Researcher: The target is the ATP synthase epsilon chain from candidate phyla bacteria: MSHAKGQRFRFMGKLHFQLVTPEKMVLDEDLDSLSCPTSLGQITILPGHVPLVANLVPGELIARSGKDERNLSVSGGFVEIRPNDQIVVLADEAEHYYEIDIQKAEEAKKRAQKAMDEAKMYSEEYAAAAAALEKSLIRLNIARKHAHRKSPITGEGVLSE

The starting nanobody, numbered sequentially along its chain, is: EVQLVESGGGLVQPGGSLTLSCAASGFTVGDYAMAWYRQAPGKKRELVAGIAESGFPFYMDSVKGRFTISRDNAKNSVYLQMNSLRAEDTAVYYCARIPESDVSGPGPQISWGQGTLVTVSS

Modelled complex:
């Protein structure tokens, strides 16, 4: 029997996803979809996506499978969409929303703001401080946005208080 | 046994050039995504450039336009041509093999070389 494809343009399998940092493989899962912050904008990848290579920028990575949604802060890196629905994200840092230490992220924000205020405009020091500030704001935004959700590890909310 | 051996590091003046080499054994470089990472003193190891399994190169913004990654499947090697070097490029550079997806158990880790030191100073 031939393989009929009457509605085949809607047929989707699973993405085979790895999220890798220098320290560990953070995720190794099959997904329905992946949303990545790239230099080309926030893109959503579904099964059947053409091969693509793009720079990962600081932002929120969202991995979905069924009713499950994983929300991570990523610092930068690279995304490769391979044939056969394989996706690799290489990130310098990656944190689940519930792993973000809000107090430490606020301290990092304050340090970056101070460093930016003290740096000469257009200097290398100013650019580094601005990047650190952006990273801190993104981490805080993600942690606060999901604060009402319980941690899958502890059962407690991310933003305690 | 998977081995990655970096070479070509050294002392160079700002604006200078170096070519790093990564000789691989125990696997075929063309079957994997390969990458260069670097680690400056007191900093985390960071991605610099990579070459996808397809052969498509990618670069972090800090090195784009100055560095070129390539591979030679016949020599089972990966190269990083570094031009217009700056003091902030000073680091130990590591060749890396990016793992393939694993559908069972803990996933494999990046396979690392031993590193080669690049120092950019006057």

Modeller: All structures and binding effects here come from computation, not measurement.

Researcher: A33->Y in CDR1 with I98->W in CDR3: good idea or bad idea for binding?

Modeller: Bad idea; predicted binding drops, so the starting design remains our reference. Binder A33 grazes target E80 and R82, while binder I98 rests against target L90. The variant has no reliable pose. The larger rings may crowd the interface, but neither can be blamed individually.

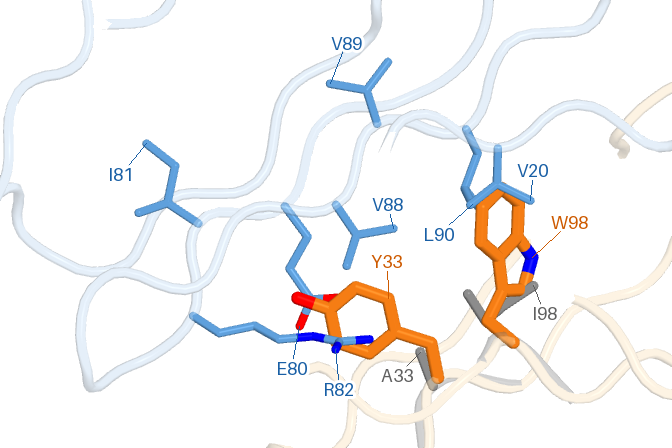
A33->Y and I98->W are overlaid on the reference pose near target E80, R82 and L90, with old side chains gray, new ones orange and target residues blue. In every panel, a dashed line is a polar contact in that particular model; only those that persist from model to model count as bonds in the text.

Researcher: True or false: P99->S with D102->Y, both in CDR3, makes the nanobody a weaker binder.

Modeller: True, it is predicted to weaken. Binder P99 lies against target M25, and binder D102 only brushes target D28. The variant cannot be placed confidently. Losing proline's rigidity and nonpolar contact could matter, though the two changes are not separated.

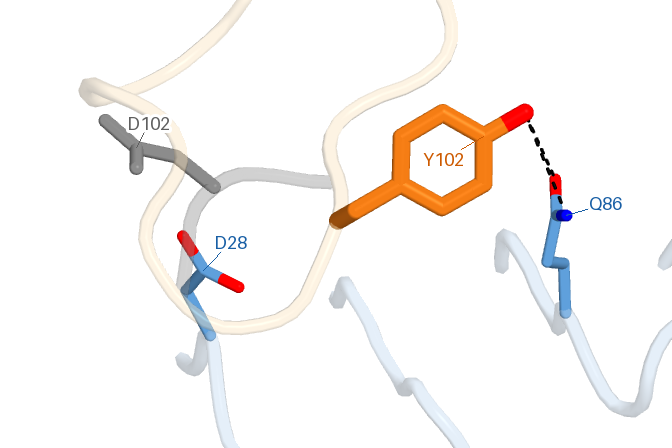
D102->Y is shown beside target D28 and Q86.

Researcher: Comment on whether I110->V in CDR3 favours or disfavours binding.

Modeller: It disfavours predicted binding. Binder I110 sits against V20 on a target strand, and with valine no dependable pose emerges. Valine is one carbon smaller, so it may fill this hydrophobic contact less well.

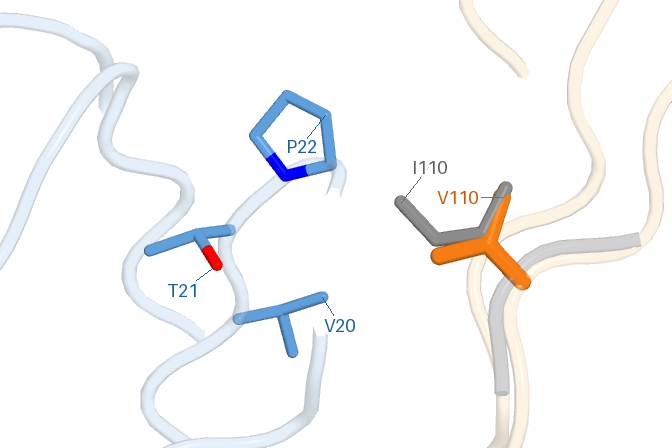
I110->V is overlaid on the reference pose near target V20, T21 and P22.

Researcher: True or false: F56->N in CDR2 would cost the nanobody some binding.

Modeller: True, a loss is predicted. Binder F56 covers target V53, whereas the asparagine variant's placement is uncertain. A small polar amide is probably a poor substitute for an aromatic ring against valine.

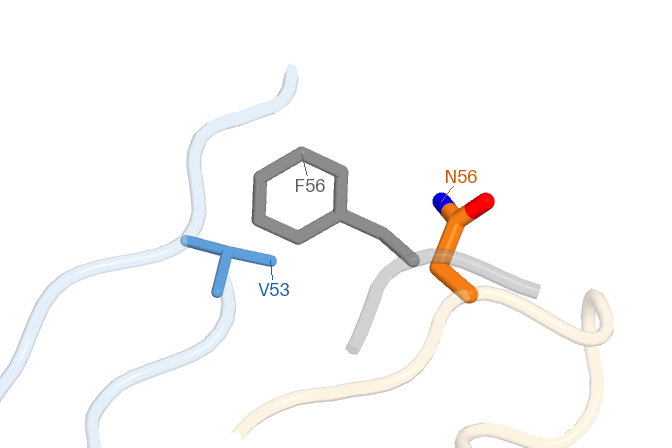
F56->N is shown beside target V53.

Researcher: Is I110->W a good idea or a bad idea for binding?

Modeller: Bad idea; computed binding falls. Isoleucine's contact with target V20 gives way to an uncertain pose. Since smaller valine and larger tryptophan both fare worse, this spot seems to need a particular shape as well as hydrophobicity.

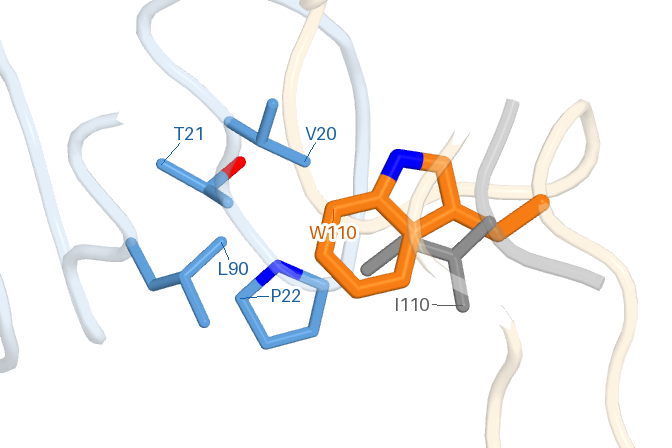
I110->W is overlaid on the reference pose near target V20, P22 and L90.

Researcher: True or false: P108->A in CDR3 makes it a weaker binder.

Modeller: False, it is predicted to bind more strongly and becomes the reference. Proline and alanine both just skim target M25, so the contacts don't explain the gain. Removing proline's backbone constraint might let the loop settle better.

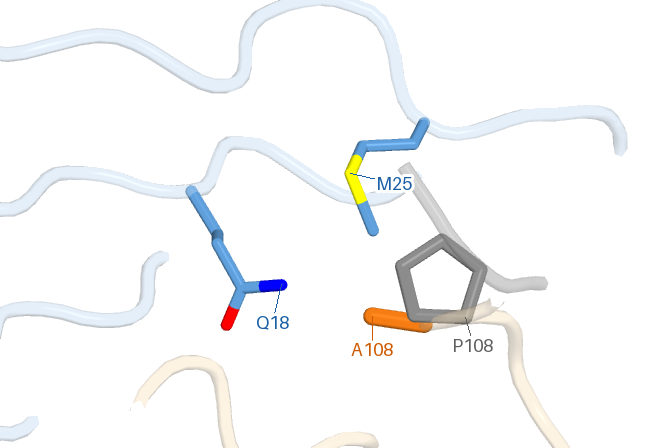
P108->A is shown near target Q18 and M25.

Researcher: Does E53->R in CDR2 favour or disfavour binding?

Modeller: It strongly disfavours modelled binding. Binder E53 lightly touches target E80 and R82, and the arginine variant has no trustworthy pose. Reversing the charge plausibly brings repulsion from target R82.

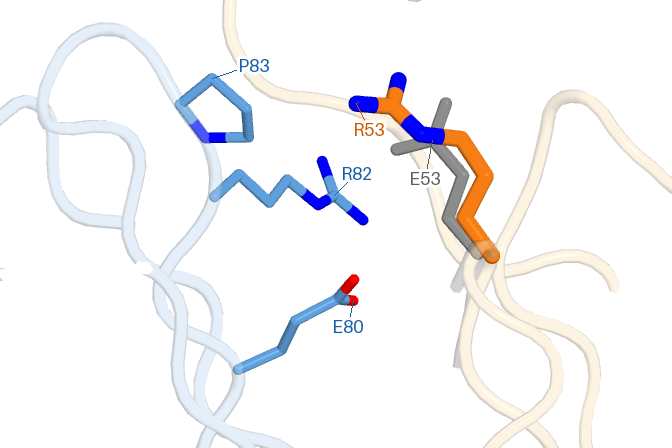
E53->R is overlaid on the reference pose near target E80, R82 and P83.

Researcher: True or false: E100->F with S101->N in CDR3 would cost some binding.

Modeller: False; it gains predicted binding, and both changes join the reference. Binder E100 only grazes target Q18 and R82, whereas F100 makes a backbone hydrogen bond to that glutamine. Binder N101 keeps serine's backbone bond and packing with target Q18, but lacks its hydrogen bond to target Q86 here. The loop may sit better along the strand, though neither change earns the credit alone.

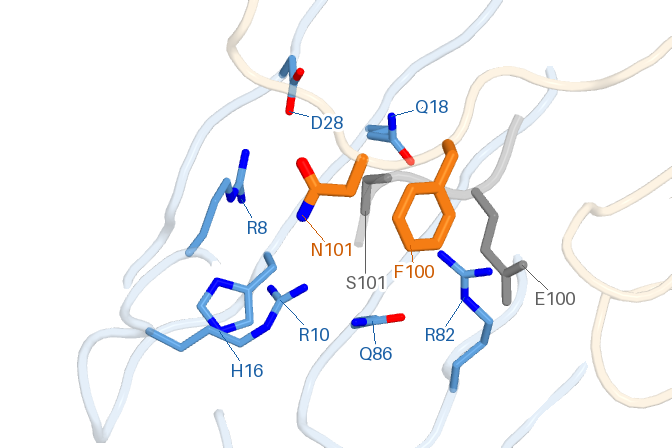
E100->F and S101->N are shown near target Q18, R82 and Q86.

Researcher: D102->R in CDR3: good idea or bad idea?

Modeller: Neither, really. Predicted binding holds steady, and the reference keeps D102. That aspartate has no consistent contact, while arginine forms salt bridges with target D28 and D30, hydrogen bonds to target H16 and the D28 backbone, and leans on target D28 and E29. The cost of shedding water and immobilising a long side chain may cancel those gains.

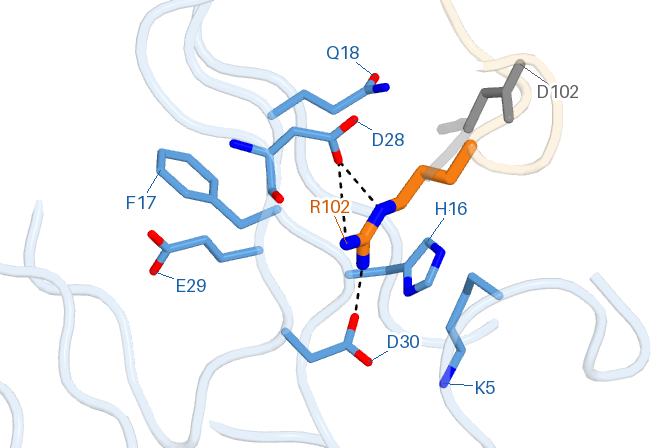
D102->R is shown near target H16, D28, E29 and D30.

Researcher: True or false: E53->Y makes the nanobody a weaker binder.

Modeller: False, it is predicted to be far stronger and becomes the reference. Binder E53, which by now forms a salt bridge with target R82, gives way to a ring lying against that arginine. Binder Y53 also makes a backbone hydrogen bond to target E80, and neighbouring binder S54 gains backbone and side-chain hydrogen bonding to the same glutamate. Aromatic rings pair well with arginine's flat charged group, which may help seat CDR2 against this strand.

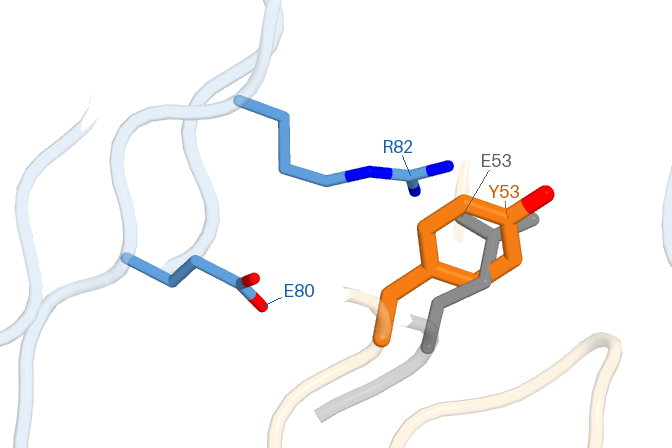
E53->Y is shown beside target E80 and R82.

Researcher: Comment on whether G26->T in CDR1 favours or disfavours binding.

Modeller: It does neither in the predictions, so the reference stands. Neither glycine nor threonine keeps any contact with the target, which fits a position outside the interface.

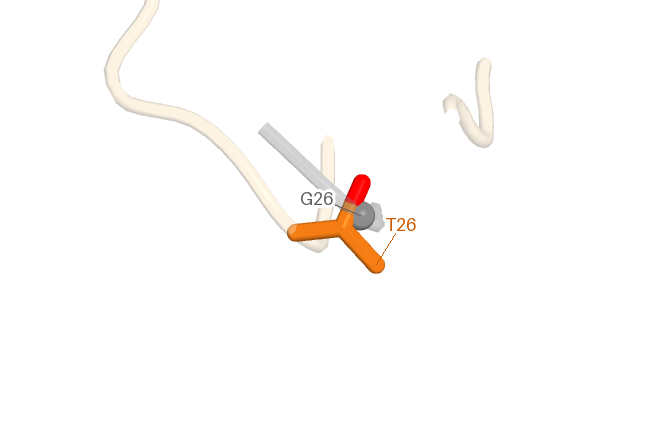
G26->T is shown with no target residue close enough to draw.

Researcher: True or false: Y53->R with N101->G would cost some binding.

Modeller: True, and the predicted loss is large. Binder R53 still touches target R82, but now sets two positive charges together. The pose shifts, binder positions 53 and 54 lose their hydrogen bonds to target E80, and binder P99 leaves target V20. Binder N101 bonds to target Q18 and Q86 in this reference, while glycine merely brushes the former. Repulsion fits the earlier arginine result at 53, but glycine may contribute too.

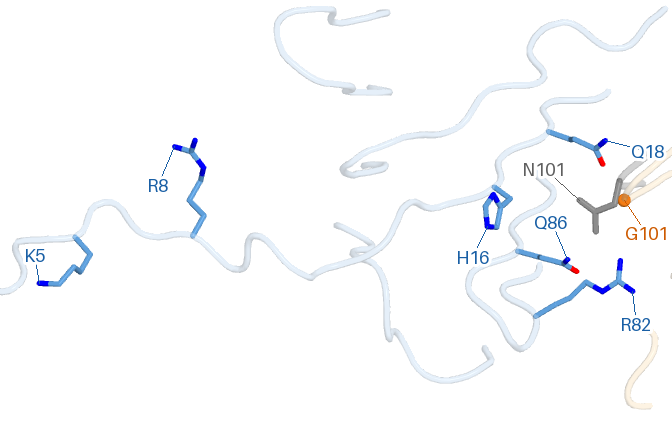
N101->G is shown near target Q18, R82 and Q86.

Researcher: What about D31->N in CDR1, good idea or bad?

Modeller: Neither; computed binding stays about level, and the change is not kept. Neither side chain engages the target consistently. Binder N101 loses its backbone bond to target Q18, apparently at little cost.

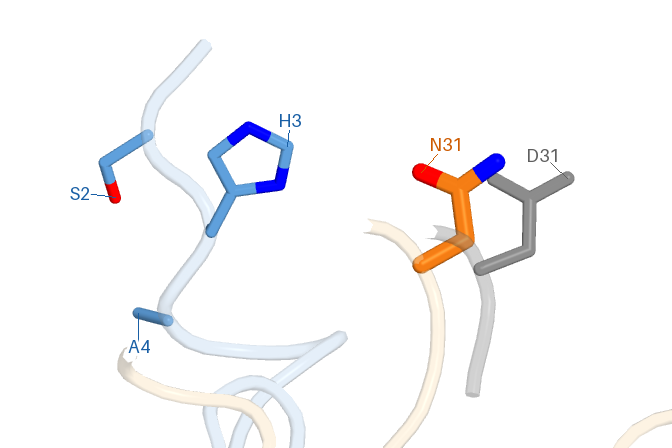
D31->N is shown near target S2, H3 and A4.

Researcher: True or false: A52->L in CDR2 with N101->Q makes it a weaker binder.

Modeller: True, it is predicted to be far weaker. Binder A52 tucks against target E80. Leucine also reaches target V53 and F78, but binder Y53 and S54 lose their hydrogen bonds to target E80. Binder Q101 still bonds to target Q86, but loses the packing there and the backbone bond to target Q18. Leucine may wedge CDR2 off the strand, although its effect is not isolated.

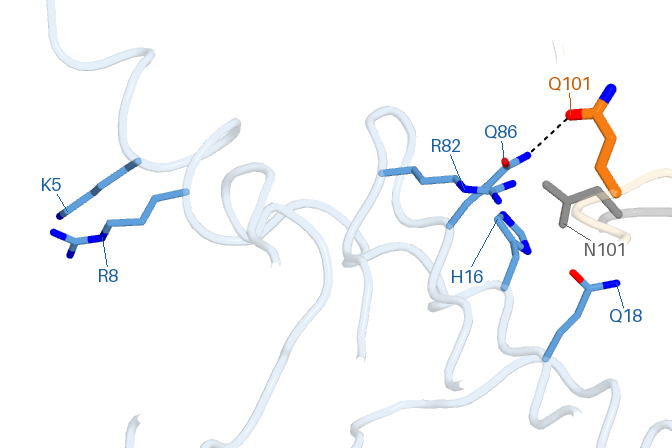
N101->Q is shown near target Q18, R82 and Q86.

Researcher: Does N101->H favour or disfavour binding?

Modeller: Neither, as modelled, so the reference keeps N101. Histidine retains the backbone bond to target Q18 and trades contacts with target Q86 for packing against target H16 and Q18 and a hydrogen bond to target D28. Binder F56 also loses touch with target V53. The exchanges seem to balance.

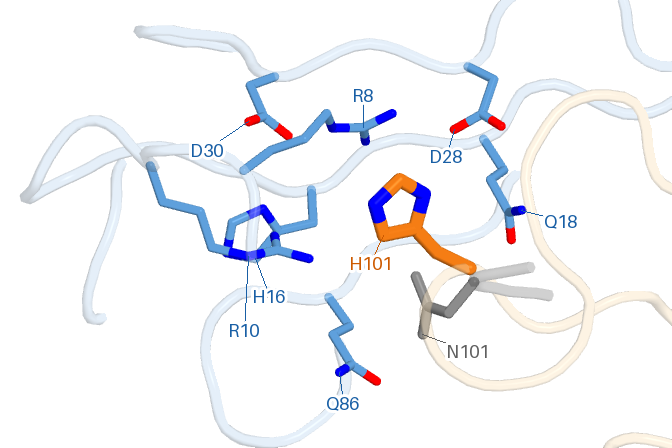
N101->H is shown near target H16, Q18, D28 and Q86.

Researcher: True or false: I98->M in CDR3 would cost some binding.

Modeller: True, a large loss is predicted. Both residues rest against target L90. Binder S54 loses a hydrogen bond to target E80, binder N101 shifts its packing from target Q86 to Q18, and binder M60 gains contact with target G76. These modest shifts don't fully explain the drop. Branched isoleucine may brace the loops better than flexible methionine.

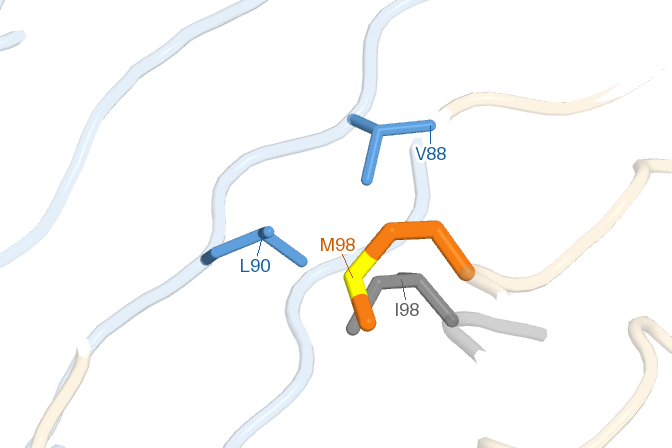
I98->M is shown beside target V88 and L90.

Researcher: Which design is best overall?

Modeller: The one carrying E53->Y, E100->F, S101->N and P108->A, which is predicted to bind far better than the start: EVQLVESGGGLVQPGGSLTLSCAASGFTVGDYAMAWYRQAPGKKRELVAGIAYSGFPFYMDSVKGRFTISRDNAKNSVYLQMNSLRAEDTAVYYCARIPFNDVSGPGAQISWGQGTLVTVSS

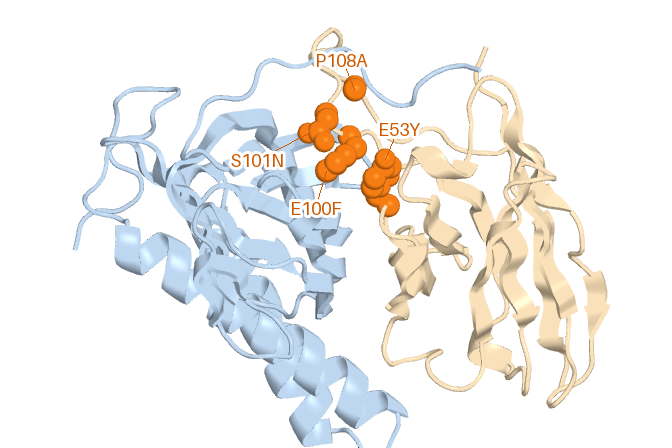
The whole final complex has the target in pale blue and the binder in pale orange, with side chains that differ from the start as orange spheres.

Researcher: What does this target want from a binder?

Modeller: The predictions favour tyrosine at binder position 53 against target R82, with binder Y53 and S54 hydrogen bonding to target E80. Nearby, they favour aromatic F56 by target V53, and possibly a small residue at binder position 52.

In CDR3, they favour isoleucine at 98 and 110, against target L90 and V20 respectively, and alanine over proline at 108. Binder P99 lies against target V20 and M25. Binder F100, which ends up against target R82, is favoured jointly with N101, where histidine also serves.

The framework contributes too, though no trial tests it. Binder Y37 and W112 meet target P22, binder L47 meets target G77 and L90, and binder K44 forms a salt bridge with target E93.

The predictions argue against arginine at binder position 53, asparagine at 56, methionine at 98, and valine or tryptophan at 110. They also caution against trusting extra contacts alone, since the salt bridges from binder R102 bring no clear computed gain.